How does a binder get a grip on a surface where greasy and charged side chains sit side by side? Burying hydrocarbon pays, but pulling a polar group out of water costs something unless it finds a new partner. That was the problem posed by our target, the molybdopterin synthase sulfur carrier subunit from Pseudomonadota, where the site mixed leucines and arginines across helix, strand and loop. Everything I say about structure and binding comes from computed predictions, and none of it was measured.

Here is the target: MNPITVLYFGDLMARLQIGRESLRLPMSVKDVAGLMKLLAMRGGDWRAAFSQARATLRVTVNKQDAGFDAALQGGDEVAFIESVSI

And here is the starting binder, a 125-residue nanobody: QVQLVESGGGLVQAGGSLRLSCAASGRTLSTYAMGWFRQAPGKEREFVAAINQSGNRKYYADSVKGRFTISRDNAKNTVYLQMNSLKPEDTAVYYCAAVSDEYTYYPLAEQYDYWGQGTQVTVSS

The two are predicted to dock like this:
């Protein structure tokens, strides 16, 4: 399976100290929610960032707005965007 | 094919320190993401720490963050786990693991292709 590209914008980029990475998904990870669980397993700020849904956290898949149930496949670009709460 | 051998385990009092080493043979570790896992009796194997190929990204389970440090020395073909402020709950067999895919440095044990035989760490109260 080709790797996916994951981008981190807004507060996520600052908190995680990374803006971009490429990841090869395990076969058990089929959607954005599964990817979030995988990222949360890294612990620390990653668990805080990805273990719970928040109104300020948005995702795009291939530059289109998506839900956390959006399917993923090799070659996809997934962007996580978190803005400051109002 | 890479073979991994852990060392540096032993008996230590709570609050003490140990440094685990994972030496590789067969192939250089420079293209491998590396991880440490542990398994206590009657429990599932759990993620401890991981480090990417270049060493510029490190990940830690919450239970060890701030106490354990993963590092690598590619010239010596070795990965280390410095364990400070040890607690009895850190008692386990510690395994090092490797995967050659530069895009796979997750805390999931199933993603690692090569495993050492483990080294026992026992922390007494």
């Amino acid at each position: 399976m080709n790797p996916i590209t994951v981008l981190y914008f807004g507060d996520l980029m600052a908190r995680l100290q990374i803006g971009r990475e490429s990841l090869r998904l395990p076969m058990s990870v089929k959607d954005v929610a599964g990817l979030m669980k995988l990222l949360a397993m890294r612990g620390g700020d990653w668990r805080a960032a990805f273990s719970q849904a928040r109104a300020t956290l948005r995702v795009t898949v291939n530059k289109q707005d998506a839900g956390f149930d959006a399917a993923l496949q090799g070659g996809d670009e997934v962007a996580f965007i978190e803005s400051v709460s109002i | 094919q890479v073979q991994l051998v852990e060392s540096g385990g032993g008996l230590v009092q709570a609050g003490g320190s140990l440094r685990l080493s994972c030496a590789a043979s067969g192939r250089t570790l420079s293209t491998y993401a590396m991880g440490w896992f542990r398994q206590a009796p009657g429990k599932e194997r759990e993620f401890v720490a991981a480090i990417n190929q270049s060493g510029n990204r490190k990940y830690y389970a919450d239970s060890v963050k701030g106490r354990f440090t993963i590092s690598r020395d590619n010239a010596k073909n070795t990965v280390y786990l410095q364990m400070n402020s040890l607690k009895p709950e850190d008692t386990a067999v510690y395994y090092c693991a490797a995967v050659s895919d530069e895009y796979t440095y997750y805390p999931l044990a199933e993603q690692y292709d090569y495993w050492g035989q483990g080294t026992q760490v026992t922390v007494s109260s």

I number each chain sequentially, without an antibody numbering scheme. A script chose the mutations and made them on the best design so far, which I call the incumbent. They came in pairs, so no outcome can be assigned to one alone.

At the start, the binder's CDR3 lay across target residues Ser22 to Pro26 and the helix bearing Leu38, Met41 and Arg42. In CDR2, Arg57 reached the target's Gln17 and Ile18, while Tyr59 rested on Arg42 and Trp46. The framework's Asp62 paired with target Arg47.

We began with R57T and D101G on the binder, and predicted affinity decreased relative to the incumbent. Arg57 had hydrogen-bonded to the backbone of target Gln17 and leaned on Ile18, while Asp101 had formed a salt bridge with target Arg24. The variant had no reliable pose, but threonine is probably too short for the first job, and glycine has no charge for the second.

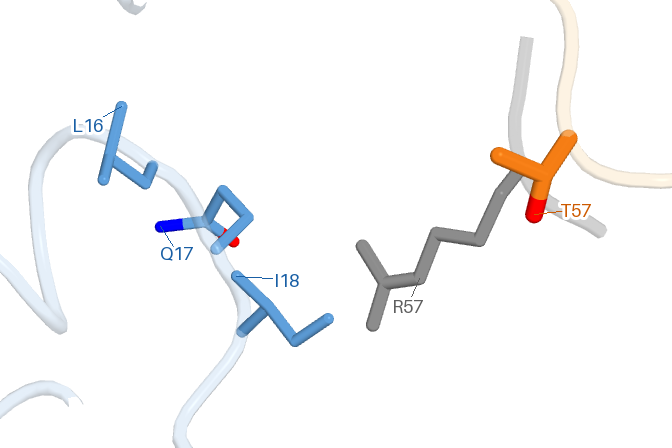
R57T is shown near target Leu16, Gln17 and Ile18, with the old side chain gray, the new one orange and the target's residues blue. Throughout, dashed lines are the polar contacts of just the one model drawn; the discussion ignores those that don't recur across predictions.

Y106K with Q111R weakened predicted binding. The binder's Tyr106 had contacted target Leu23, Arg24 and Leu38 and hydrogen-bonded to the Arg24 backbone, and Gln111 had touched Pro26. No convincing complex emerged. Two added positive charges may have been unwelcome near the target's arginines.

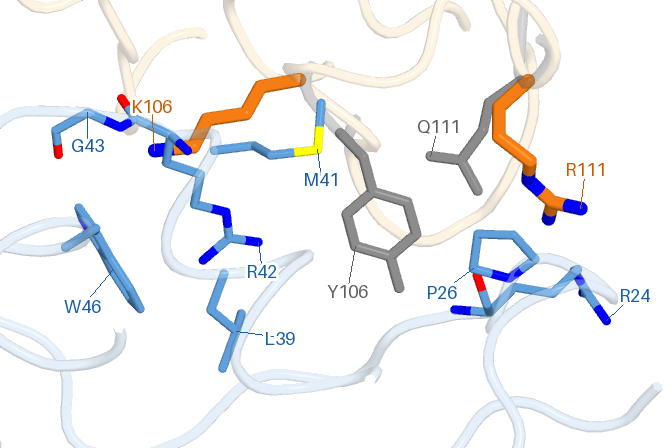
Y106K and Q111R are laid onto the earlier design's pose, near target Arg24, Pro26 and Arg42.

For Y103A with Y105F, the predicted outcome was a large gain of affinity, and this variant became the incumbent. The binder's Tyr103 had lain against target Pro3, Ser22 and Arg24. Ala103 sat against Ser22 and Leu23 and made a backbone-to-backbone hydrogen bond with Arg24. Tyr105 had only grazed the target's Leu23 and Arg42, whereas Phe105 nestled among Leu23, Leu25, Leu35, Leu38 and Leu39, its backbone hydrogen-bonding to Arg42.

The neighbours adjusted too: the binder's Tyr106 let go of target Leu23 and Arg24, and Gln111 picked up a hydrogen bond to the Arg24 backbone. My reading is that, without a hydroxyl to bury, the ring could enter the leucine pocket, while the smaller residue at 103 let the loop draw close.

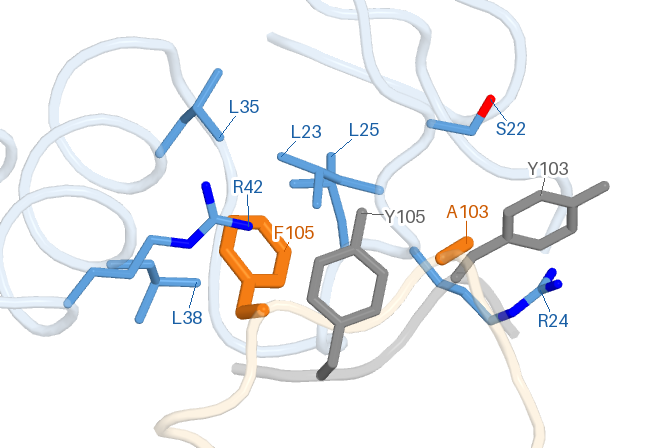
Y105F and Y103A are shown with target Ser22, Leu23, Arg24, Leu25, Leu35, Leu38 and Arg42.

The modelled interaction of the A103S, E110R variant lost a great deal of strength against the new incumbent. Ser103 kept alanine's backbone bond to target Arg24 and added hydrogen bonds to Ser22. Arg110 settled on target Pro26, which the glutamate had only brushed, and the binder's Asp101 added packing against Arg24. These contacts do not explain the loss, though the charge reversal near an arginine-rich surface may have contributed.

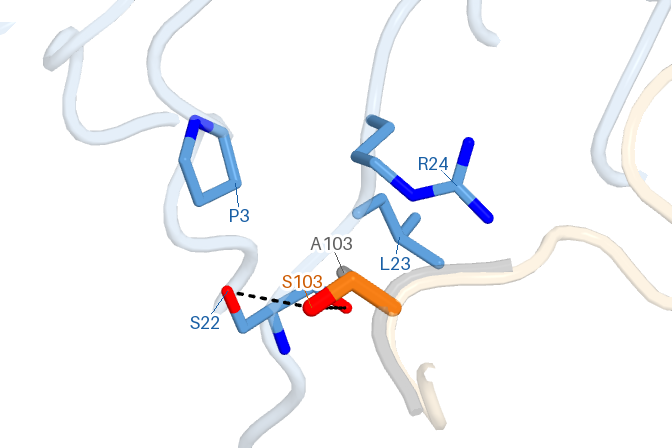
A103S is shown beside target Pro3, Ser22, Leu23 and Arg24.

With R57I and F105N, predicted binding strength seemed far lower than for the incumbent. Arg57 had by now been bonding to the backbones of both Leu16 and Gln17 on the target, but isoleucine held no steady contact. Asn105 hydrogen-bonded to target Arg42 and the Leu38 backbone, yet of the pocket's leucines it touched only Leu38. A small amide was apparently a poor substitute for a buried ring.

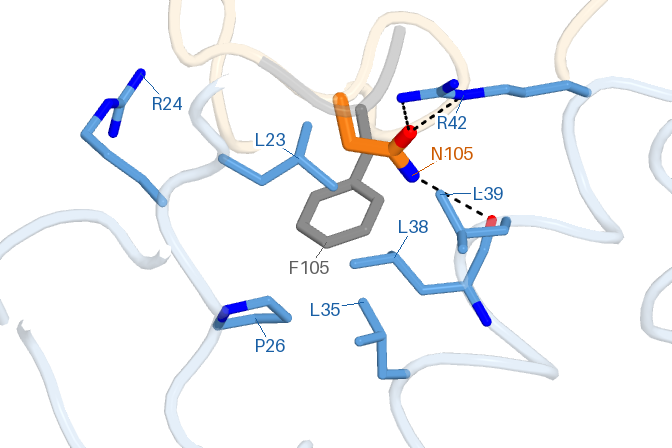
F105N is shown with target Leu23, Leu35, Leu38, Leu39 and Arg42.

Next came P107G and L108R, and computed affinity fell steeply. In CDR3, Pro107 had rested on target Met41 and Arg42, and Leu108 on Pro26, Leu38 and Met41. The variant could not be placed with confidence. Glycine may have loosened the loop, while arginine brought charge to a nonpolar patch.

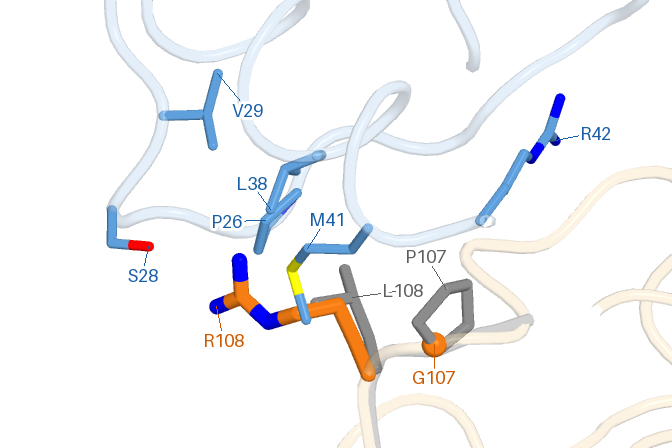
L108R and P107G are laid onto the earlier design's pose, near target Pro26, Leu38, Met41 and Arg42.

Y59T with Y106A greatly weakened predicted binding, and the pose was again uncertain. The binder's Tyr59 had covered target Arg42 and Trp46, whereas Tyr106 now only skimmed Arg42. I suspect the missing ring at 59, since an aromatic face suits both arginine and tryptophan.

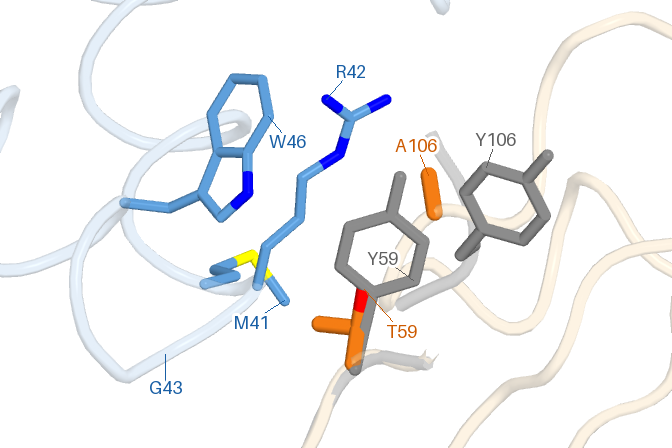
Y59T and Y106A are laid onto the earlier design's pose, near target Met41, Arg42 and Trp46.

For Y59E with A103L, the prediction was a large loss of affinity, with no trustworthy pose. Glutamate might have paired with target Arg42, but offered no ring for Trp46. Leucine may have crowded the spot where Ala103 met the target's Ser22 to Arg24 stretch.

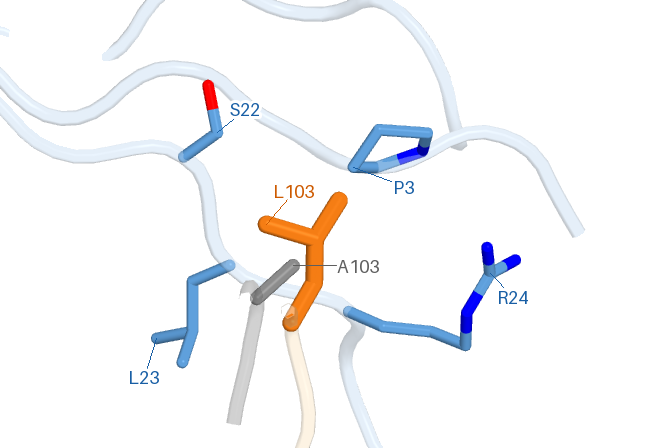
A103L is shown beside target Pro3, Ser22, Leu23 and Arg24.

The F105V, P107F variant was predicted to lose much of the incumbent's strength. Without a dependable structure, I can only infer why. Valine would reach less deeply into the target's leucine pocket, and phenylalanine would replace a compact, rigid proline with a bulky ring over Met41 and Arg42.

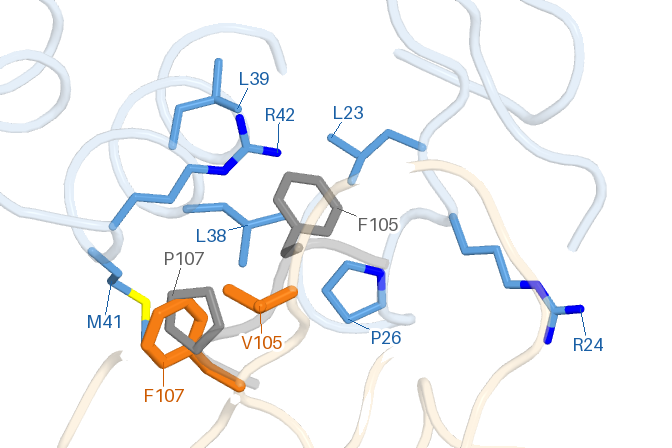
F105V and P107F are shown with target Leu23, Leu38, Leu39, Met41 and Arg42.

Expected binding for D101S with L108F seemed far below the incumbent's, and no clear pose was found. Serine gave up the charge that had paired with target Arg24. Phenylalanine kept position 108 hydrophobic, but may have fitted poorly against the target's Pro26, Leu38 and Met41.

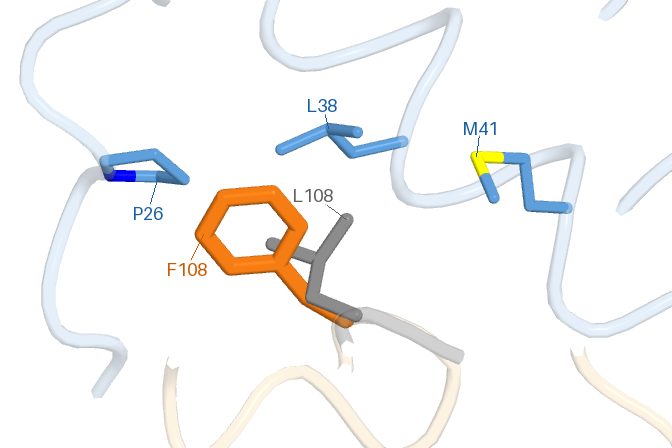
L108F is shown against target Pro26, Leu38 and Met41.

With Y106L and L108I on the binder, predicted affinity increased, and this variant took over as the incumbent. Tyr106 had scarcely touched target Arg42, and Leu106 made no lasting contact at all. Ile108 kept leucine's hold on target Leu38 and Met41 but dropped Pro26. The contacts do not account for the gain; perhaps the new side chains better suited the loop's bound shape.

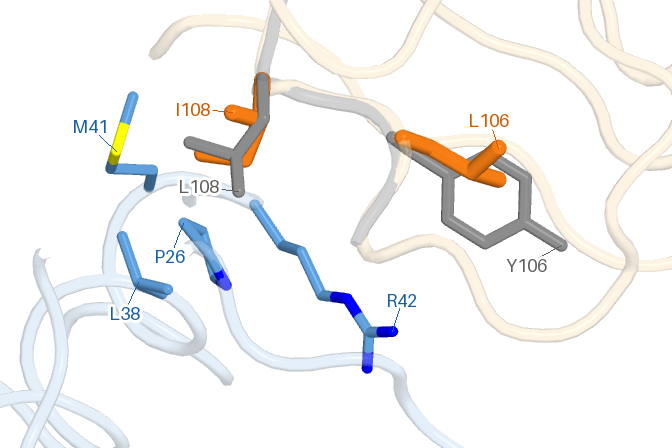
L108I and Y106L are shown with target Pro26, Leu38, Met41 and Arg42.

Y59W with Q111D sharply weakened predicted binding and left the pose unresolved. Tryptophan is aromatic, but may have been too large for Tyr59's place on target Arg42 and Trp46. Aspartate is shorter than Gln111 and lacks its amide donor, so it might not sustain the bond to the target's Arg24 backbone.

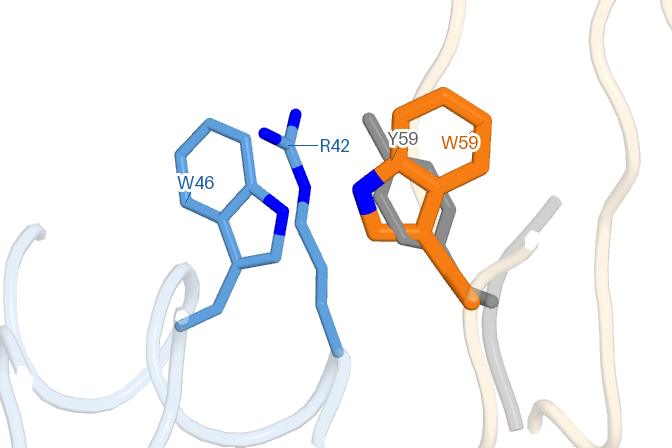
Y59W is shown beside target Arg42 and Trp46.

For F105M with Q111D, the predicted outcome was a large loss of affinity. Met105 kept the backbone bond to target Arg42 but none of phenylalanine's leucine contacts, and Asp111 lost glutamine's hydrogen bond, merely brushing Arg24 and Pro26. The binder's Leu106 moved onto target Leu23, Pro26 and Leu38, while Ile108 left Met41. The loop seemed to have rearranged without filling the pocket.

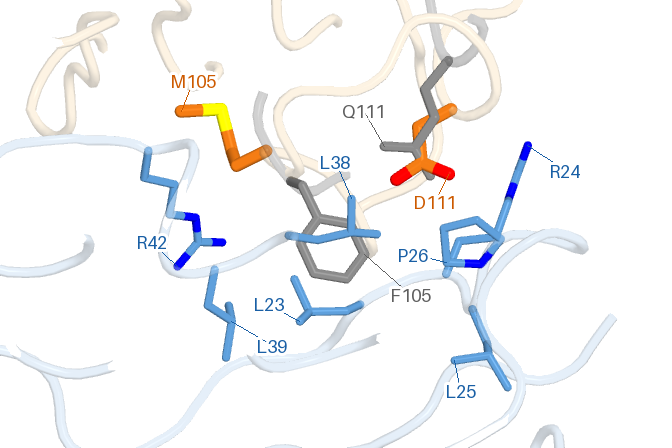
F105M and Q111D are shown with target Leu23, Arg24, Leu25, Pro26, Leu38, Leu39 and Arg42.

The modelled interaction of the R57N, I108V variant lost considerable strength against the incumbent. Asn57 made no stable contact where arginine had reached target Leu16, Gln17 and Ile18. Val108 traded the target's Leu38 and Met41 for Pro26, and the binder's Phe105 lost Leu25 and Leu35. Trimming a neighbour may have partly unseated the ring.

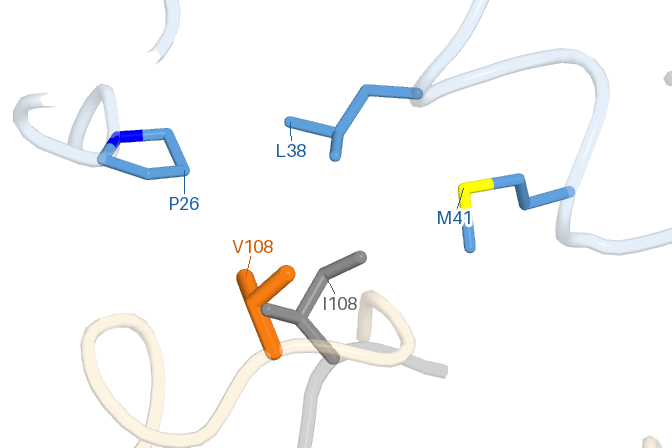
I108V is shown with target Pro26, Leu38 and Met41.

With R57I and A103F, predicted binding seemed much weaker than the incumbent's, and no credible pose appeared. Isoleucine's side chain could not supply Arg57's hydrogen bonds to the target backbone. A ring in place of Ala103 may also have disturbed the loop's approach to target Ser22 and Leu23.

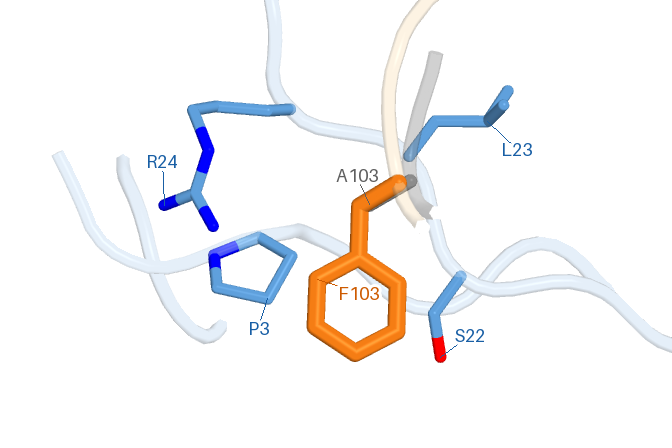
A103F is shown beside target Pro3, Ser22, Leu23 and Arg24.

Then came R57Y and P107L, and computed affinity decreased greatly. Tyr57 still touched target Ile18, but the hydrogen bonds to Leu16 and Gln17 were gone. Leu107 contacted target Met41 and Arg42, as proline had. Yet the binder's Phe105 lost Leu25 and Leu35, and now lay against Arg42 instead of hydrogen-bonding to it. Proline may therefore have mattered for loop shape as well as contact.

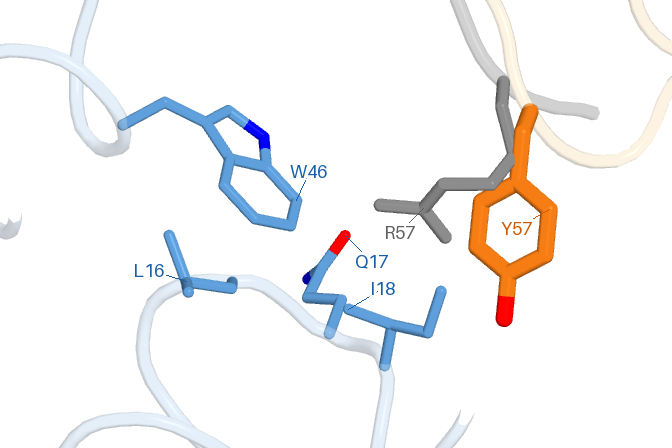
R57Y is shown with target Leu16, Gln17, Ile18 and Trp46.

A103Y with E110D greatly weakened predicted binding. Neither acid at 110 held a steady target contact. The restored Tyr103 kept the backbone bond to target Arg24 and added packing on Pro3 and Arg24. However, the binder's Phe105 exchanged Leu25 and Leu35 for Met41 and Arg42, and Arg57 lost its bond to Leu16. Bulk at 103 may have bought surface contact at the expense of depth in the pocket.

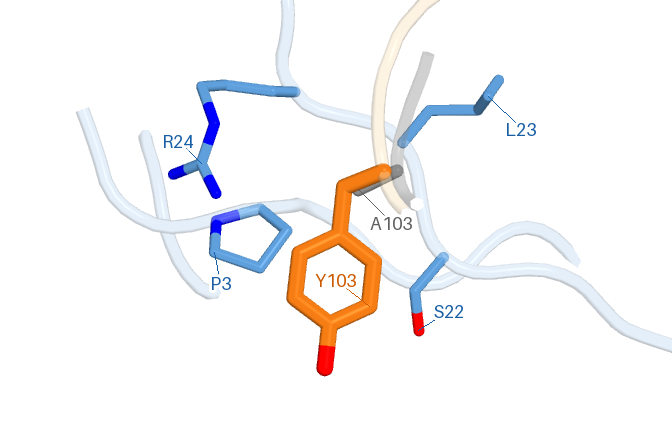
A103Y is shown beside target Pro3, Ser22, Leu23 and Arg24.

The best design overall thus carried Y103A, Y105F, Y106L and L108I. It was predicted to bind far better than the starting nanobody, with a confidently modelled interface.

Its sequence was: QVQLVESGGGLVQAGGSLRLSCAASGRTLSTYAMGWFRQAPGKEREFVAAINQSGNRKYYADSVKGRFTISRDNAKNTVYLQMNSLKPEDTAVYYCAAVSDEATFLPIAEQYDYWGQGTQVTVSS

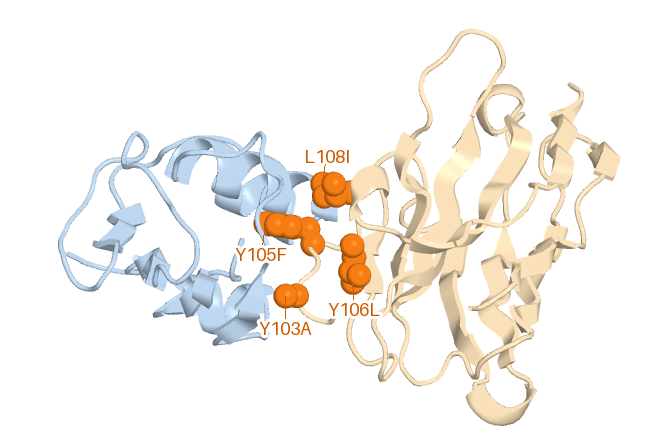
The whole final complex is shown with the target pale blue, the binder pale orange and the side chains that differ from the start as orange spheres.

So what does this target want? Bearing in mind that the mutations came in pairs, the predictions favored phenylalanine at binder position 105, seated among target Leu23, Leu25, Leu35, Leu38 and Leu39. Around it they favored a small, nonpolar alanine at 103, pairing backbones with Arg24, a rigid proline at 107, and isoleucine at 108 against Leu38 and Met41. Leucine served at 106 without any steady contact.

At the rim, the preferred design kept a long hydrogen-bond donor, Arg57, for the target's Leu16 and Gln17 backbones, and the ring of Tyr59 for Arg42 and Trp46. Its Gln111 bonded to the Arg24 backbone, and Asp101 formed a salt bridge with that same arginine. The framework's Asp62 paired with target Arg47 and Lys65 touched Gly44, though neither was varied.

The predictions argued against bulk or a hydroxyl at 103, a polar, small or flexible side chain at 105, added positive charge in CDR3, and giving up the rim contacts. Above all, they favored keeping that phenylalanine deep among the leucines, even when a change offered extra contacts elsewhere.